The starting design is a 77-residue minibinder that lays its second helix and the following loop against a transposase IS200-like domain-containing protein from Bacteroidota.

Target: MSYEKFQNNYRIPSARTKWHDYSGGDYFITFCTAAHERYFGEIVNGVIQLTEIGKYTEECVRKIETHYDDVEIPLYVIMPNHIHMIICIDGKYAEMGTGHGHVETEHAPSLPQRTSSQRTSSSKNTNEKMRTISRSKGRLSSVVGSIKSAVTRYANENNISFKWQKRFHDHIIRNQNELNKIAQYIENNPYNWTTDDNC

Starting design: MKKDYNLYEELEVTEEEKEFMKENEIETSSDFSDFLSGLKIFLGEPLSDLGPEENKKLEKGKEYFEIFKKQMEKLEQ

Predicted complex (target, then binder):
Amino acid sequence: MSYEKFQNNYRIPSARTKWHDYSGGDYFITFCTAAHERYFGEIVNGVIQLTEIGKYTEECVRKIETHYDDVEIPLYVIMPNHIHMIICIDGKYAEMGTGHGHVETEHAPSLPQRTSSQRTSSSKNTNEKMRTISRSKGRLSSVVGSIKSAVTRYANENNISFKWQKRFHDHIIRNQNELNKIAQYIENNPYNWTTDDNC
Amino acid sequence: MKKDYNLYEELEVTEEEKEFMKENEIETSSDFSDFLSGLKIFLGEPLSDLGPEENKKLEKGKEYFEIFKKQMEKLEQ
């Protein structure tokens, strides 16, 4: 996993370009093993030493981009009992399914009436924003669920005791300052492991 | 070996506590412990100001779990 720091800001590579200031749309994700069990490995001198299931888990994370055209994972860490990641979801793909100039809607091709003099602007715009957020949350659940399911299946097939905590945690990254804090937290997690052991 | 309690069946749980537990998919003491540790890992000290609602949830959860711990200690006497 790599990206470059510029002027004390982390920059997230895009699938389309390598050099962007943060433009929004990314999520901070955390999910954990049950009972703090250190299934994925141990920290030795600030560096994770992965178990076989930890290595498989990292493979699953790295392969997400090949299974989802609209998802990138520019930064992640596999800790002994939890995973942090930044997930980029491109809202453009959600729009392309309908709005790529081929929507055959006979209702409003042109649309001065789409300026929608008949609609209350506040309630309509709010509803569309809520649908976009809901779609992104559904994609997050699908990605995390895919990883959890694959790792659990691997464990079962290899007679490895393994269990996830229920659920995962997500936070939409709102600005560059949040991105910098989150990226630093992820990158420093191995070095700060003994502090985290108090959880 | 630490016993895993079914909180609904073995403890006195208020309606407010039940709502919290249902919303967060908590049924057993192990579930509750996992929920708190997961939130703590998610918003570690450097990130504590990023999720005010998650911080409220963590603080409320800690309060409830302390109440439940006292009940579980009495059951083990």

On that helix, D31, D34 and S37 meet the target's loops, while I41 and F42 rest on its strands. The binder's loop carries L47 and L50 to a target helix around I182. All structures and binding effects here are model predictions, not experimental findings.

Q: Binder D34 hydrogen-bonds to target A35 and Q165, while E23 and G38 only graze the target. Would you expect E to T at position 23, D to N at 34 and G to A at 38 to destabilise the complex?

A: Yes, likely severely. No reliable pose emerges, so the three mutations cannot be disentangled.

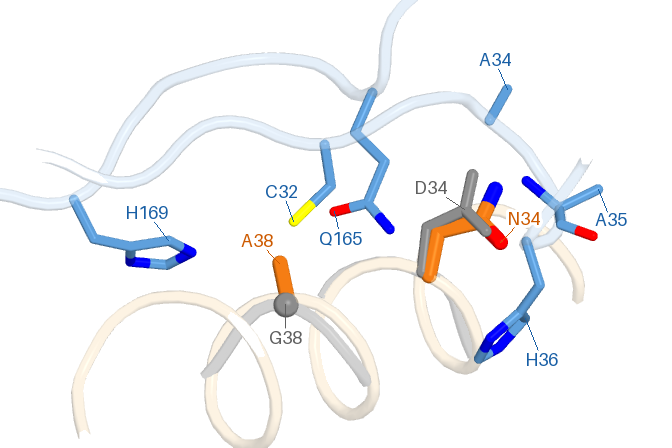
D to N at 34 and G to A at 38, overlaid on the earlier pose near target A35 and Q165, with old side chains gray, new ones orange and target residues blue. These views use one predicted model apiece and draw its polar contacts as dashes; some don't hold up in repeat predictions, and the text doesn't count them.

Q: Binder L50 leans on target E178 and I182. True or false: L to G at position 50 weakens binding.

A: True, predicted binding is weaker. Glycine merely brushes target R174, and binder L47 loses target K181 and Y185. Leucine's bulk probably helps seat the loop.

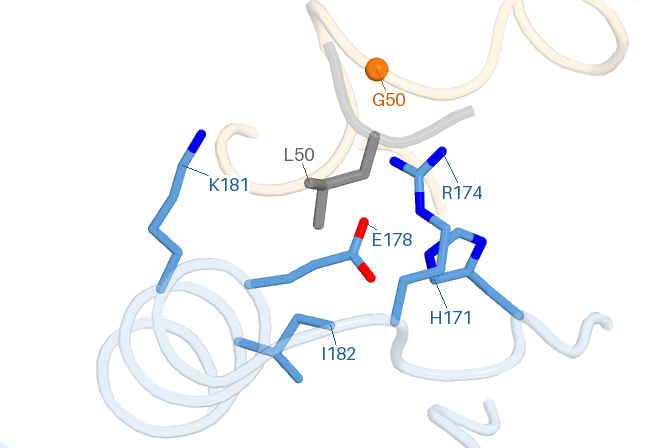
L to G at 50, near target R174, E178 and I182.

Q: Binder S37 hydrogen-bonds to target H36 and Q165; E54, in the third helix, skims target D170. Would S to V at position 37 and E to Q at 54 loosen the grip?

A: Yes, the predicted grip loosens sharply, with no convincing pose. Valine cannot make serine's hydrogen bonds, which may contribute.

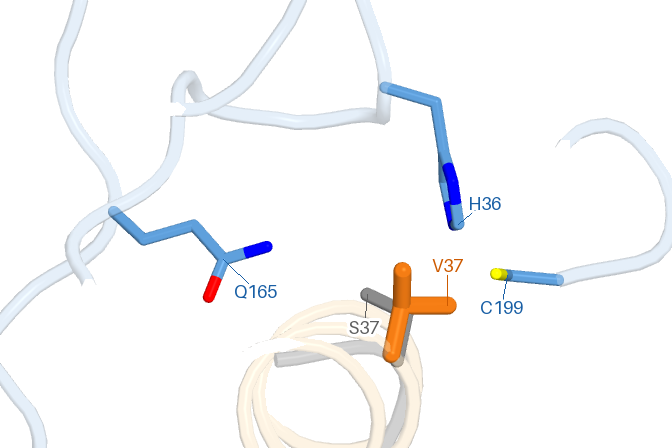
S to V at 37, overlaid on the earlier pose near target H36 and Q165.

Q: Binder loop residue E25 rests against target R167, and S37 against target H36. Would E to D at position 25 and S to F at 37 destabilise the complex?

A: No, it is likely stabilised, and this becomes the running best. D25 keeps its contact, while F37 spreads across target C32, H36, N81, N198 and C199. That broader packing plausibly helps, though neither mutation is tested alone.

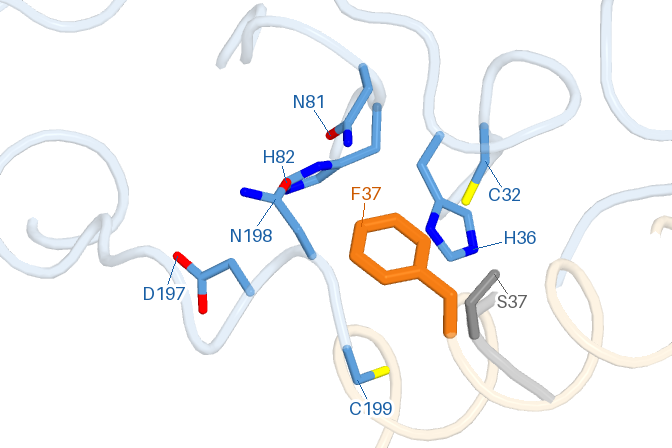
S to F at 37, near target C32, H36 and N81.

Q: Binder F42 covers target F28, T30 and H169 through H171. True or false: with F to L at position 42, the design binds less tightly than the running best.

A: True, it is predicted to bind far less tightly. Leucine keeps all those partners except H171, so shape may matter most: a flat ring probably fits these strands better.

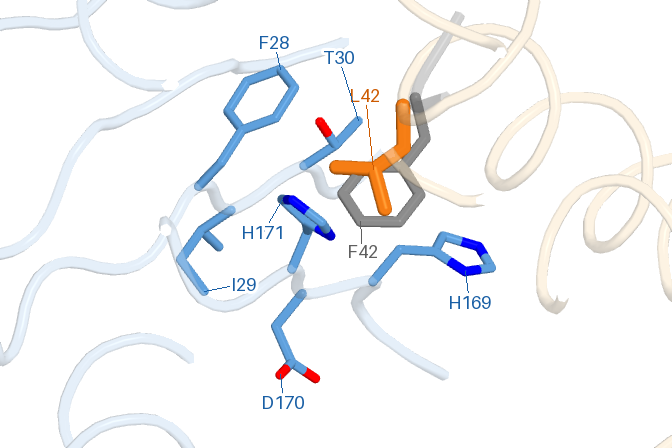
F to L at 42, near target F28, T30 and H171.

Q: Binder L47 nestles among target F28, K181, I182 and Y185; F35 and G38 make only glancing contact. Would F to K at position 35, G to S at 38 and L to V at 47 cost grip?

A: Yes, the modelled grip loosens greatly. S38 gains a hydrogen bond to target H169, but V47 loses target K181 and Y185, and binder D49 and L50 release the same helix. Valine may be too short, though its effect is not isolated.

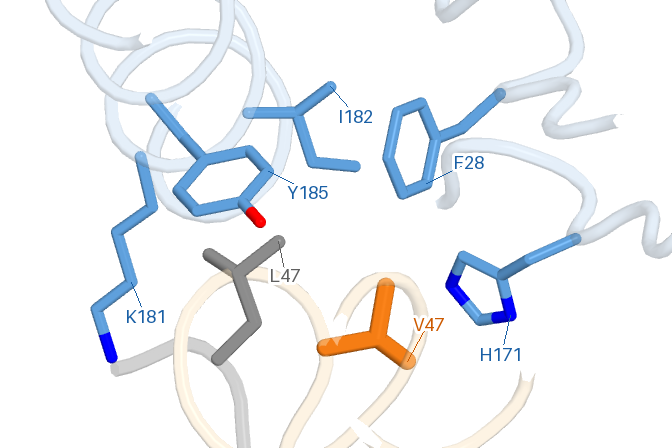
L to V at 47, near target F28, I182 and Y185.

Q: Binder F37 lies against target H36, and F42 against target F28 and T30. Would you expect F to S at position 37 and F to H at 42 to destabilise the complex?

A: No, stability likely stays about the same, and the running best stands. S37 recovers its hydrogen bonds, while H42 keeps most of the ring packing and hydrogen-bonds to target T30. Polar gains may offset lost packing.

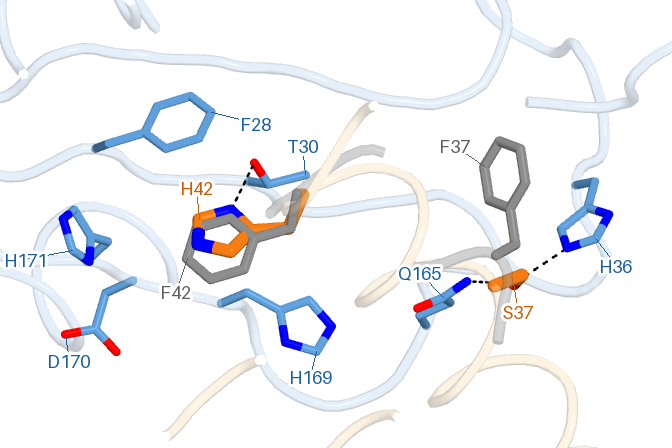
F to S at 37 and F to H at 42, near target H36, Q165 and T30.

Q: Binder F37 also reaches target N81 and C199. True or false: F to V at position 37 alone weakens binding.

A: True, predicted binding falls steeply, without a dependable pose. Valine branches close to the backbone and offers neither a ring nor a polar tip, which may explain it.

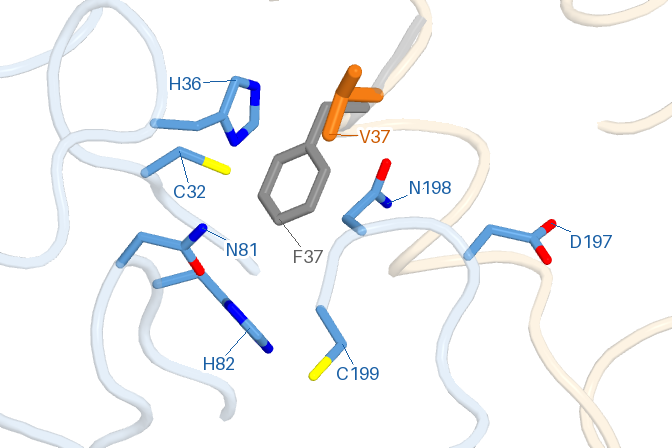
F to V at 37, near target H36, N81 and C199.

Q: Binder D34, F37 and L50 touch target Q165, H36 and I182, respectively. Would D to V at position 34, F to Y at 37 and L to K at 50 loosen the grip?

A: Yes, a much looser grip is predicted. With three contact points altered and no trustworthy pose, the cause stays open.

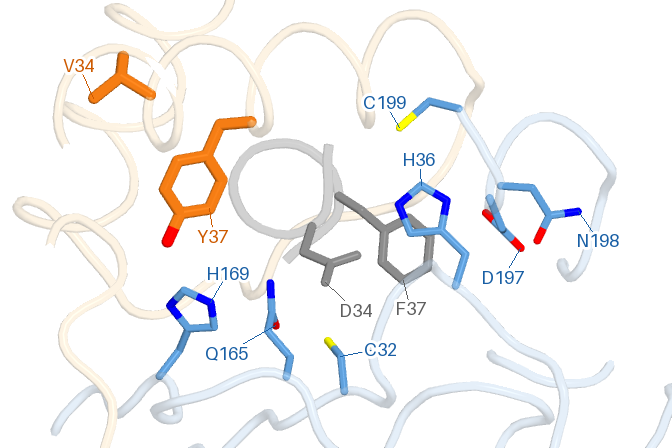
D to V at 34 and F to Y at 37, overlaid on the earlier pose near target H36 and Q165.

Q: Binder S30 grazes target A35, while S33's backbone and F37's ring meet target H36. Would S to Y at position 30, S to T at 33 and F to Y at 37 destabilise the complex?

A: Yes, likely by a lot, and the pose is again uncertain. Both Y37 designs fare poorly, hinting that the added hydroxyl fits badly, but both carry other mutations.

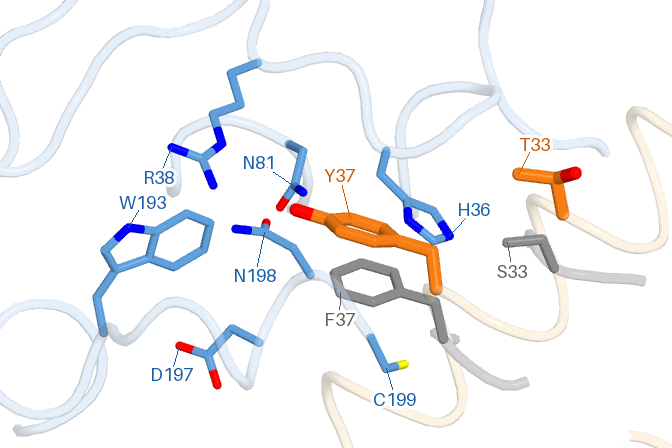
S to T at 33 and F to Y at 37, overlaid on the earlier pose near target H36 and N81.

Q: Binder D34 sits against target A34 and Q165, and L50 against target E178 and I182. True or false: D to S at position 34 with L to H at 50 weakens binding.

A: True, computed binding is far weaker. S34 keeps the hydrogen bonds but loses target A34; H50 hydrogen-bonds to target R174 but loses I182. Lost packing at either site could be responsible.

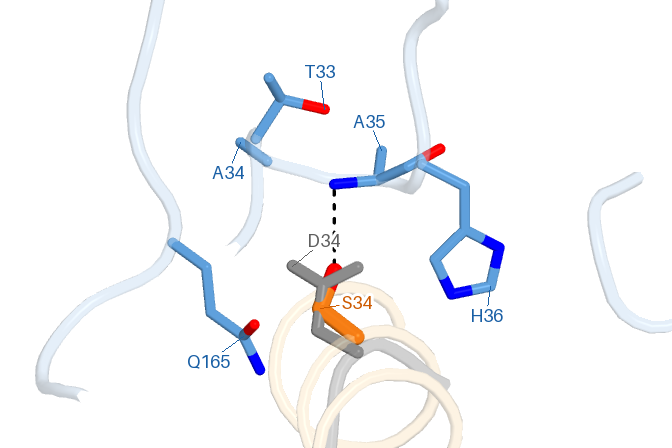
D to S at 34, near target A34, A35 and Q165.

Q: Binder F37 covers target H36, and K40 just reaches target D197. Would F to N at position 37 and K to R at 40 cost grip?

A: No, the predicted grip is about equal, so the running best stays. N37 hydrogen-bonds to target H36, and R40 to the backbone of target D197, perhaps compensating for the missing ring.

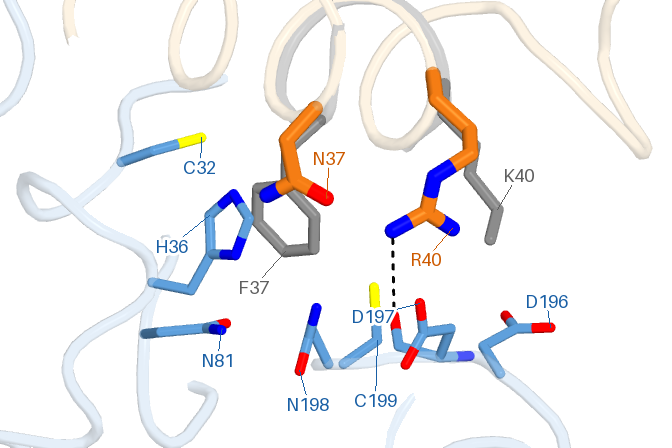
F to N at 37 and K to R at 40, near target H36 and D197.

Q: Binder G38 lightly brushes target C32 and H169. Would you expect G to S at position 38 alone to destabilise the complex?

A: No, it is likely stabilised, giving a new running best. Serine's hydroxyl hydrogen-bonds to target H169, apparently using space glycine leaves empty. The earlier design containing S38 therefore probably suffers from its other mutations.

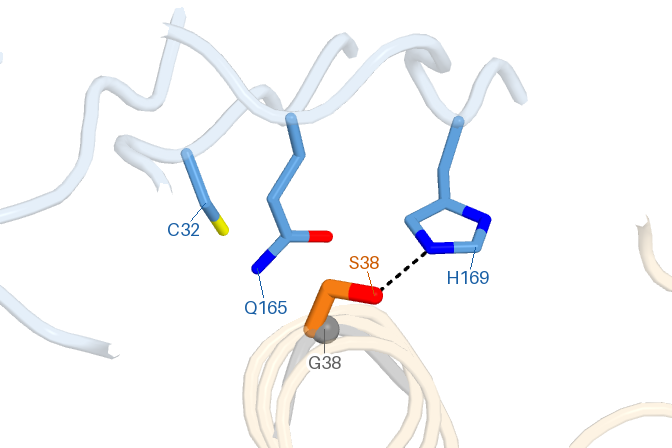
G to S at 38, near target C32, Q165 and H169.

Q: Binder N24, in the first helix, skims target R167; S33's backbone bonds to target H36, and F35 grazes target Q165. True or false: N to S at position 24, S to N at 33 and F to L at 35 weaken binding.

A: True, weaker binding is predicted. S24 meets target P109, but the pose shifts, N33 makes no lasting contact, and binder L43 leaves target F28 and H171. The shift may cost more than it gains.

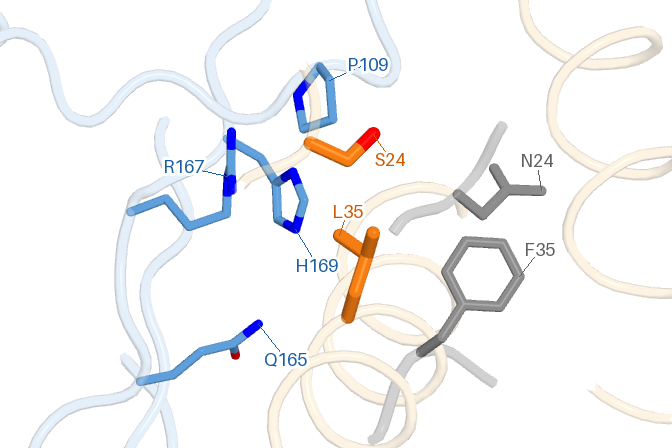
N to S at 24 and F to L at 35, near target P109, Q165 and R167.

Q: Binder F42 lies on the target's strands, P46 touches target Y185, and loop residue G51 has no steady partner. Would F to H at position 42, P to E at 46 and G to M at 51 loosen the grip?

A: No, the predicted grip tightens, and all three are kept. H42 hydrogen-bonds to target T30, E46 retains target Y185, and M51 settles against target F28 and H171. Methionine may cover the H171 contact that histidine gives up, though no single mutation can take the credit.

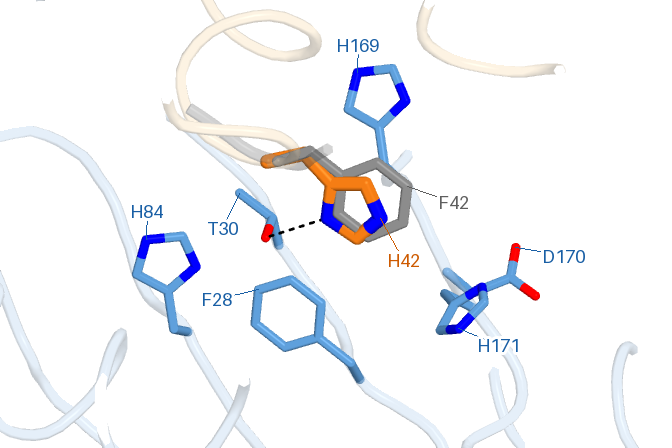
F to H at 42, near target F28, T30 and H169.

That design is the overall best, with far better predicted binding than the start. It carries D25, F37, S38, H42, E46 and M51.

Final design: MKKDYNLYEELEVTEEEKEFMKENDIETSSDFSDFLFSLKIHLGEELSDLMPEENKKLEKGKEYFEIFKKQMEKLEQ

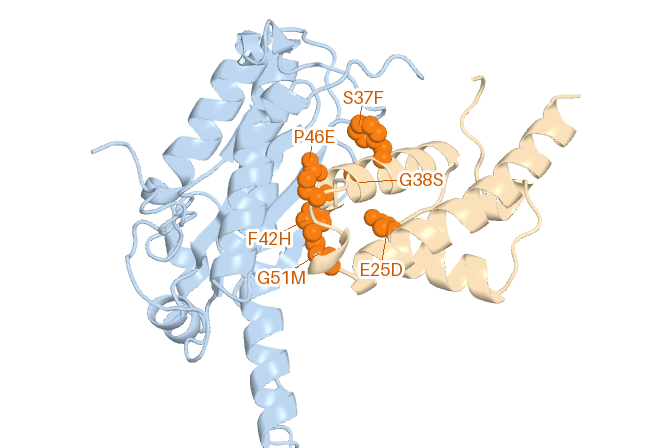
The final complex, with the target pale blue, the binder pale orange and side chains that differ from the start as orange spheres.

Along the binder's helix, the predictions favor aspartate at 34 against target A34, A35 and Q165, a small hydrogen-bonding serine at 38 facing target H169, and a flat ring at 42 over target F28 and T30. Position 37 suits phenylalanine, though serine or asparagine bonded to target H36 holds level alongside other mutations.

In the binder's loop, they favor sizeable hydrophobic side chains: leucines at 47 and 50 against target I182, and possibly methionine at 51. The clearest things to avoid are valine at 37, leucine at 42 and glycine at 50. Tyrosine at 37, valine at 47 and replacements for D34 also look risky, though they appear only in combination.